# Fitting a nanobody to a helical protein surface

How can a nanobody hold a largely helical surface that mixes greasy side chains with polar ones? It must cover the first kind while leaving the second with water or new partners. The target is a putative transcriptional regulator from Thiovulum sp. ES, possibly just one domain of it. All structures here are computed, and each change in binding is a model's prediction about the interface, not a measurement.

Target: MEQKEAKNEENLVKKTCRELGITQKELAEYFGVTPKAVSNWATQKHKLPTNFYFLIDLIKTQRKYNSLMNAINNH

Starting nanobody: QVQLVESGGGLVQPGRSLRLSCAASGYPLPILSWAWYRQAPGKQRELVASIYIGGSTNYADSVKGRFTISRDNGKNTVYLQMNSLKPEDTAVYYCNVDRTNYWGQGTQVTVSS

Numbering is sequential along each chain, not by an antibody scheme. Substitutions are always in the nanobody, and each mutant is built on and compared with the baseline, the highest-ranking design up to that point.

## CDR1 and CDR2 at opposite ends of the site

What does P28F do in CDR1?

Result: It is expected to reduce affinity. Pro28 rests against target Tyr65, whereas the larger phenylalanine only grazes it. Binder Pro30 also loses target Leu58, and new hydrogen bonds elsewhere do not compensate.

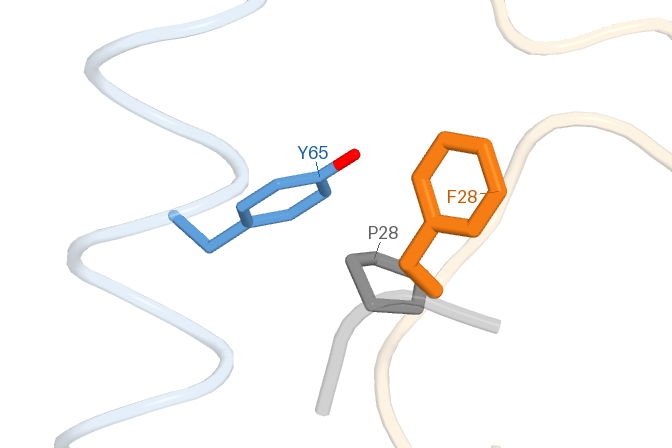
P28F beside target Tyr65, with the old side chain gray, the new one orange and target residues blue. In every panel, a dashed line is a polar contact in that particular model; the text goes by what most predictions agree on, which may be fewer bonds.

How does G26F+G54R+S56T fare?

Result: It ranks higher and becomes the baseline. Phe26 brushes target Tyr65, and Arg54 lies against target Phe31, where glycine had only skimmed target Leu55. Position 56 trades a backbone bond with target Gly32 for one with Glu29, while binder Tyr102 gains target Met69 and Asn73. No single substitution can be credited.

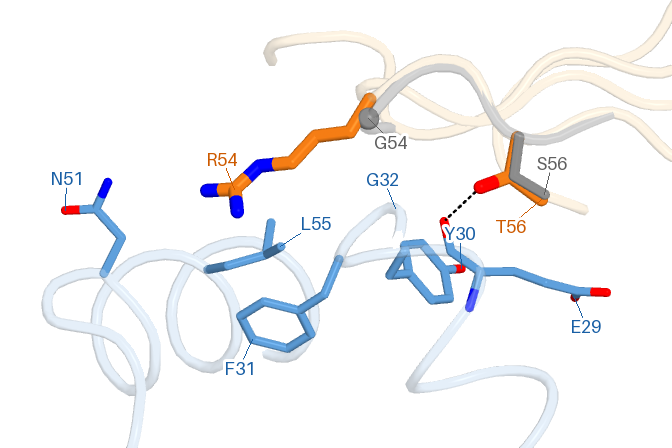
S56T and G54R near target Glu29 and Phe31, with the old binder overlaid on the new pose.

## CDR2, CDR3 and the polar rim

What happens with R54H+D98N+Y102L?

Result: A large drop in affinity is expected. His54 still meets target Phe31, and Asn98 still bonds to target Gln62. Leu102, however, gives up tyrosine's contact with target Met69 and its hydrogen bond to Asn73, which may explain part of the drop.

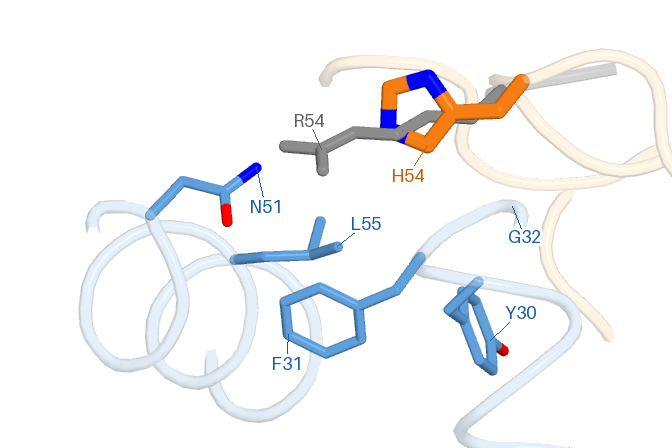
R54H near target Tyr30, Phe31 and Leu55.

What about Y52R+T56L in CDR2?

Result: This mutant ranks far lower, and the model cannot place it reliably. Tyr52 and Thr56 both hydrogen-bond to target Glu29 in the baseline, so changing them together plausibly loosens that whole edge.

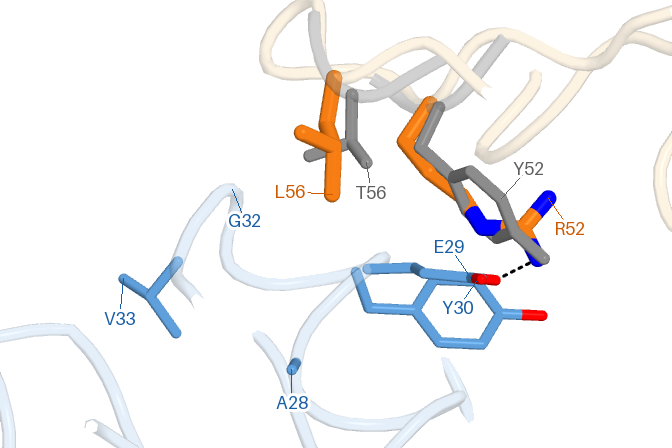
Y52R and T56L near target Glu29 and Tyr30.

How does CDR3 respond to D98L+N101K?

Result: Affinity is expected to fall sharply, and no dependable pose emerges. Asp98 had held target Gln62 through a backbone hydrogen bond, while Asn101 only skimmed target Asn70. Leucine may sit poorly in such polar surroundings.

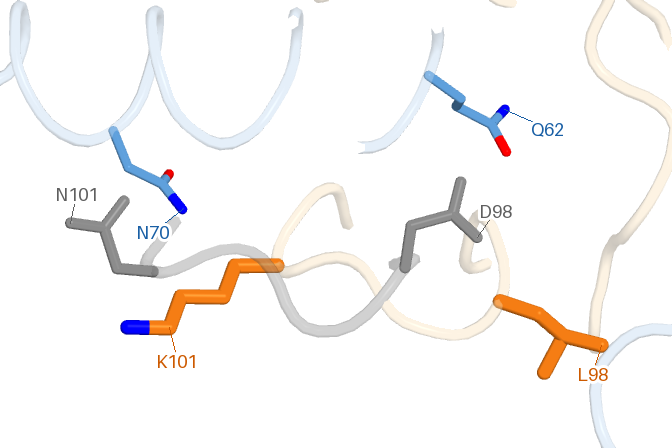
D98L and N101K near target Gln62 and Asn70.

## Rings and side-chain shape in the loops

What does P28F do on the present baseline?

Result: It ranks much lower. Once more, proline's snug contact with target Tyr65 becomes a glancing one. Proline probably also restrains the loop in a way phenylalanine cannot.

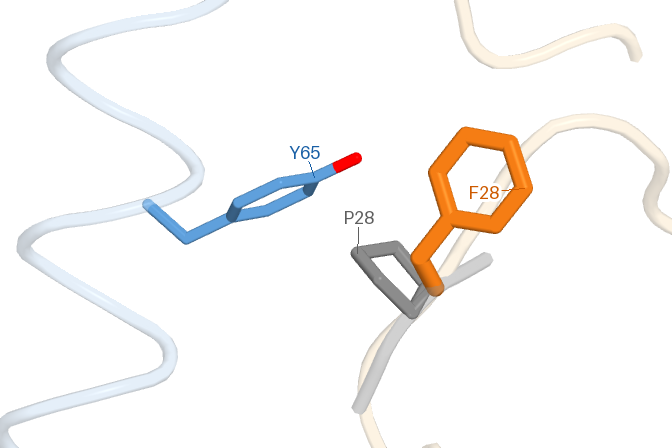
P28F beside target Tyr65.

What is the effect of Y52R alone?

Result: It is expected to reduce affinity greatly. Arginine stays against target Glu29 and Tyr30, forming a salt bridge with the first and a hydrogen bond with the second. These contacts do not explain the loss; perhaps a rigid ring fits better than a flexible chain that is costly to dehydrate.

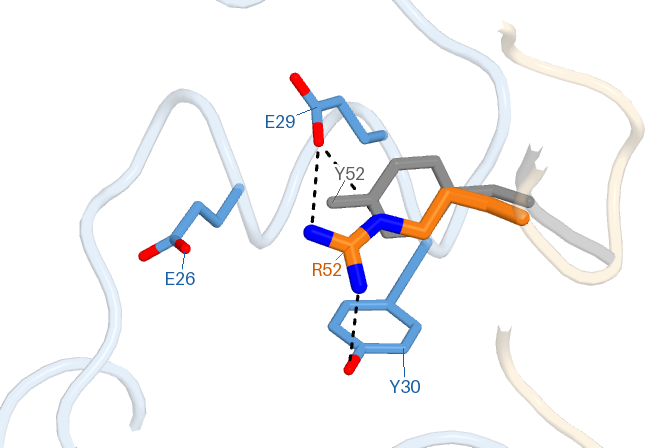
Y52R among target Glu26, Glu29 and Tyr30.

Where does L32F+R99Y land?

Result: It ranks far lower, with no trustworthy placement. Leu32 had nestled among target Tyr30, Leu58 and Ile59, a patch that may not accommodate phenylalanine. The mutant also removes Arg99, which pairs with target Glu26 but lies near the like-charged target Arg63.

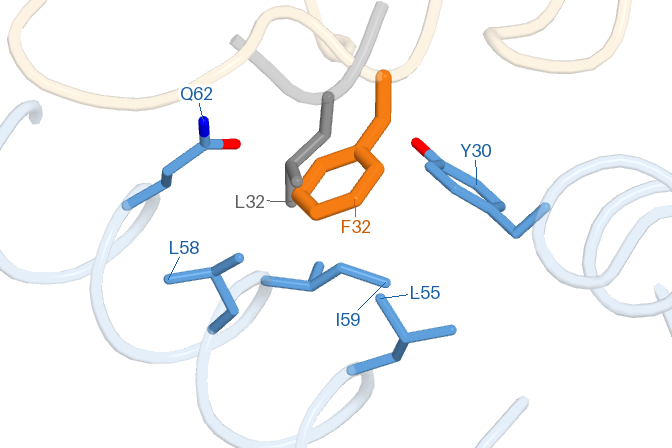
L32F near target Tyr30, Leu58 and Ile59.

And L32H+D98S?

Result: A steep loss of affinity is expected, and the pose is again uncertain. Histidine brings polarity to leucine's greasy patch, while serine replaces the aspartate beside target Gln62. Either could be responsible.

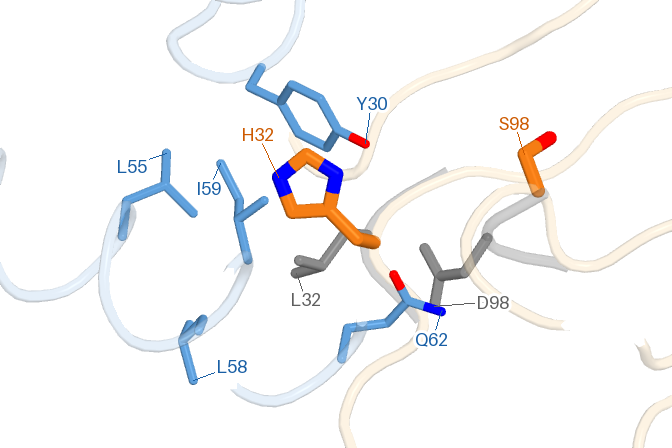
L32H and D98S near target Leu58, Ile59 and Gln62, with the mutant overlaid on the earlier pose.

What follows from F26Y+Y27V?

Result: The mutant ranks lower. Phe26 had brushed target Tyr65 and Tyr27 had leaned against it, but neither replacement keeps a lasting contact. Valine is probably too short to reach.

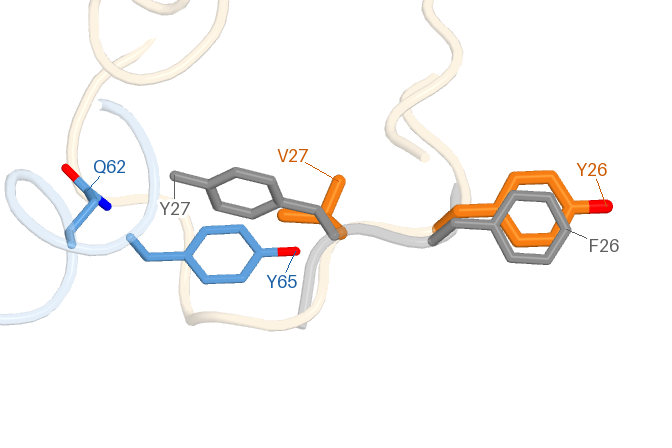
Y27V and F26Y near target Gln62 and Tyr65.

## Around the target's Tyr30 and Phe31

What if R54G+T56S restores two starting residues?

Result: This is expected to reduce affinity. Ser56 keeps threonine's contacts with target Glu29, while Gly54 exchanges arginine's contact with target Phe31 for a backbone bond to Tyr30. The Arg54 and Thr56 pair therefore seems useful, possibly because a long side chain covers Phe31.

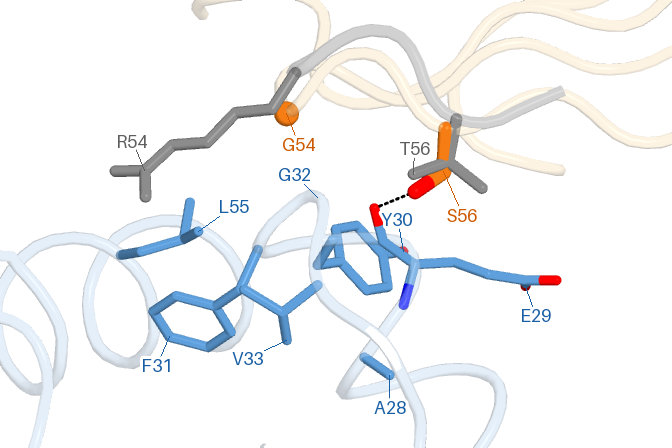
R54G and T56S near target Glu29, Tyr30 and Phe31.

How does R54K+R99Y+N101K compare?

Result: Its rank is essentially unchanged, and the baseline stays. Lys54 covers target Tyr30 and Phe31, Tyr99 forfeits the salt bridge to target Glu26, and Lys101 gains a hydrogen bond to target Asn74. Gains may offset losses, but this tolerance points to L32F and D98L as the likelier causes of the earlier drops involving R99Y and N101K.

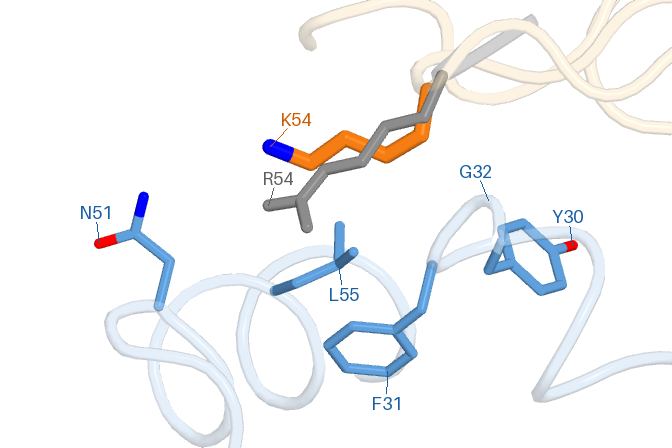
R54K near target Tyr30 and Phe31.

What do the two acids of L32D+R99D do?

Result: They are expected to reduce affinity severely, and the model finds no convincing arrangement. Asp32 would bury a charge against target Leu58 and Ile59, and Asp99 could repel arginine's former partner, target Glu26.

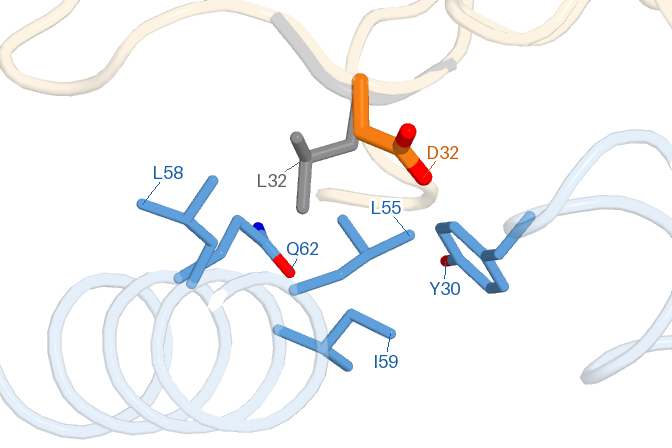
L32D near target Tyr30, Leu58 and Ile59, with the mutant overlaid on the earlier pose.

What comes of S33R?

Result: It is expected to enhance affinity and is carried forward as the baseline. Serine had grazed target Tyr30, and arginine makes no persistent target contact at all. Binder Tyr52, however, now touches and hydrogen-bonds to target Glu26, so the benefit may be indirect.

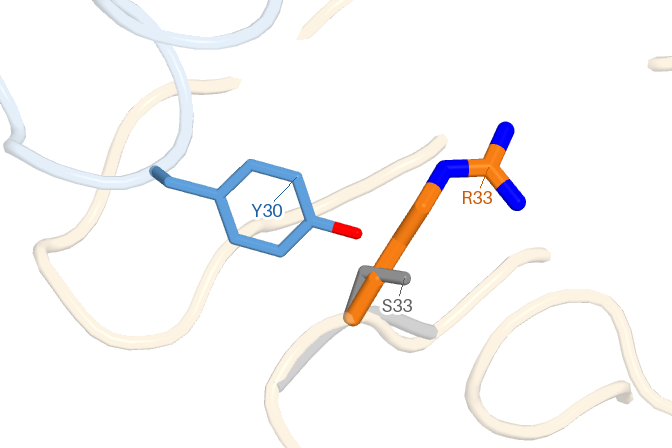
S33R near target Tyr30.

## The target's Tyr65 helix and Glu29 edge

How does Y27L+T56R fare?

Result: It ranks much lower. Leu27 loses tyrosine's contact with target Tyr65, and Arg56 swaps the backbone bond to target Glu29 for one to Val33. Extra contacts with target Gln62 and Asn66 apparently cannot make up for this.

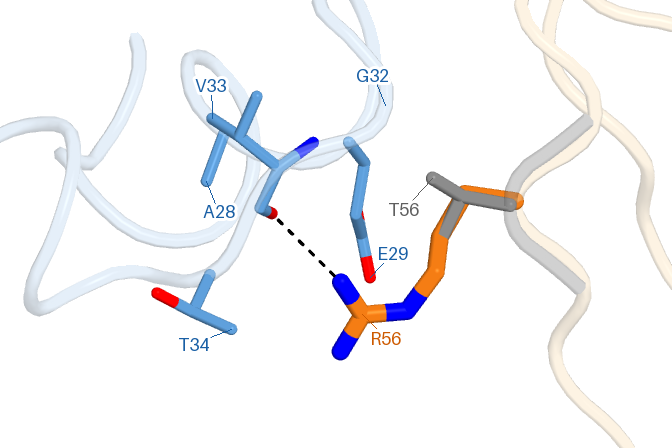
T56R near target Glu29 and Val33.

What does I53V+T100M change?

Result: The pair ranks higher and becomes the baseline. Like isoleucine, Val53 stays at the margin of the interface. Thr100 touched only target Asn66, whereas Met100 also reaches Tyr65 and Met69. That added nonpolar contact is the likelier source of the gain, though neither substitution is tested alone.

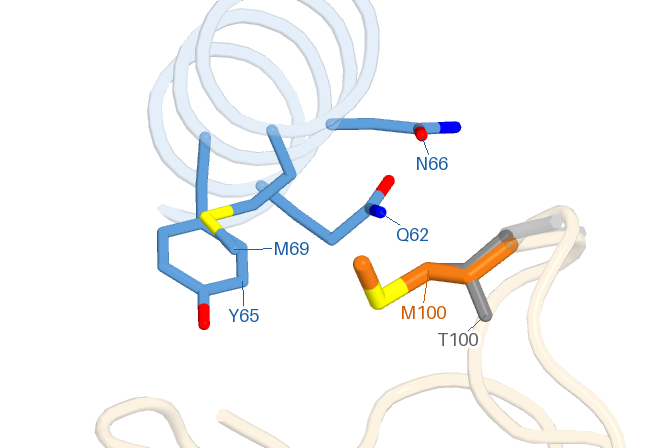
T100M against target Tyr65, Asn66 and Met69.

What about L29I+Y52P+T56V?

Result: Much weaker affinity is expected, with no reliable pose. Proline and valine lack the hydroxyls that Tyr52 and Thr56 offer the edge around target Glu26 and Glu29. Isoleucine's branching may also disturb Leu29's fit against target Thr61, Gln62 and Tyr65.

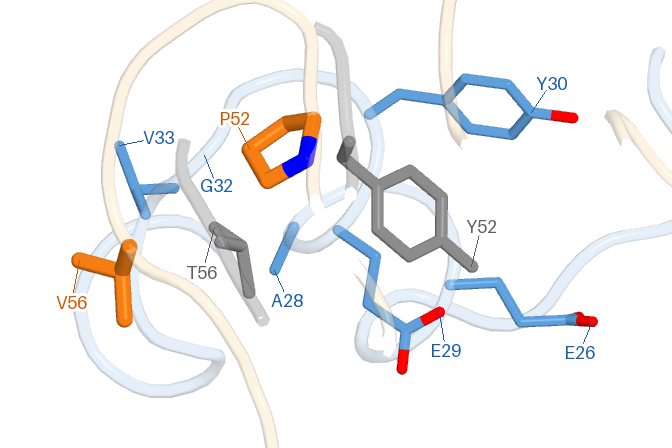
Y52P and T56V near target Glu26, Glu29 and Tyr30.

What happens when Y27F removes one hydroxyl?

Result: The mutant ranks far lower. Phe27 keeps target Tyr65 and adds Asn66, but the nanobody shifts. Binder Ile31 moves onto target Leu58, Ile59 and Gln62, while Leu32 loses target Tyr30 and Leu58, and Leu29 loses target Thr61. The shift probably causes the loss, though the contacts do not show why the hydroxyl matters.

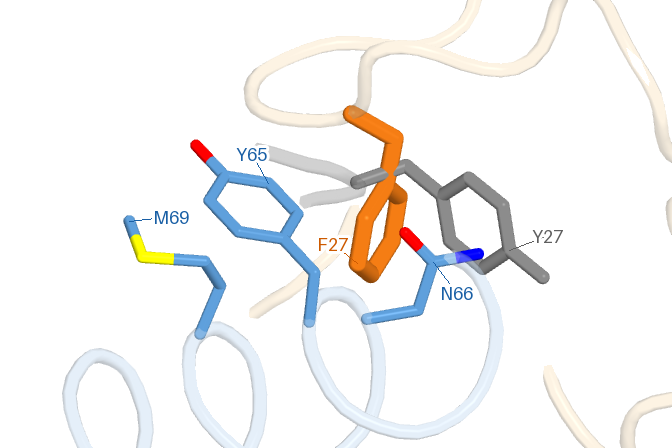
Y27F near target Tyr65, Asn66 and Met69, with the old binder overlaid on the new pose.

## The whole interface

The best design overall carries G26F+S33R+I53V+G54R+S56T+T100M. It ranks far higher than the start, and its interface is predicted with confidence.

Final nanobody: QVQLVESGGGLVQPGRSLRLSCAASFYPLPILRWAWYRQAPGKQRELVASIYVRGTTNYADSVKGRFTISRDNGKNTVYLQMNSLKPEDTAVYYCNVDRMNYWGQGTQVTVSS

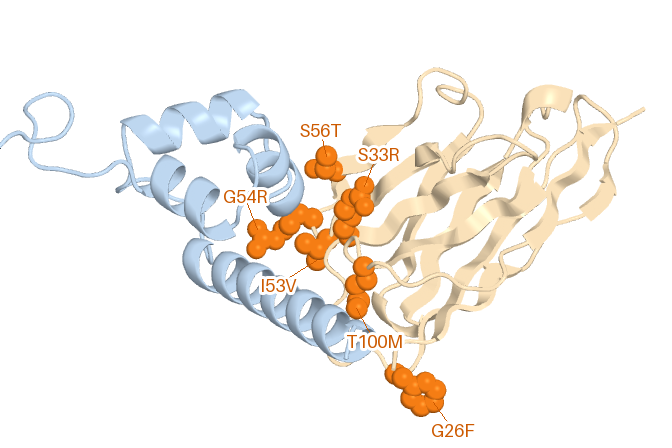
The final complex, with the target pale blue, the binder pale orange and side chains that differ from the start as orange spheres.

What does this target want? The predictions favor a compact nonpolar side chain, the binder's Leu32, against target Tyr30, Leu58 and Ile59. Along the target's Tyr65 helix they favor binder Tyr27, Pro28 and Leu29, with Asp98 beside target Gln62 and a long nonpolar residue such as Met100 reaching target Met69.

At the acidic edge formed by target Glu26 and Glu29, they favor binder Tyr52 and a small hydroxyl-bearing residue at 56, apparently helped from behind by Arg33. Arginine or lysine at 54 covers target Phe31, while the salt bridge from binder Arg99 seems negotiable.

The predictions argue against phenylalanine at binder positions 27 and 28 and arginine at 52. Aromatic or charged residues at 32 and replacements for Asp98 also look unfavorable, although these are seen only alongside other substitutions.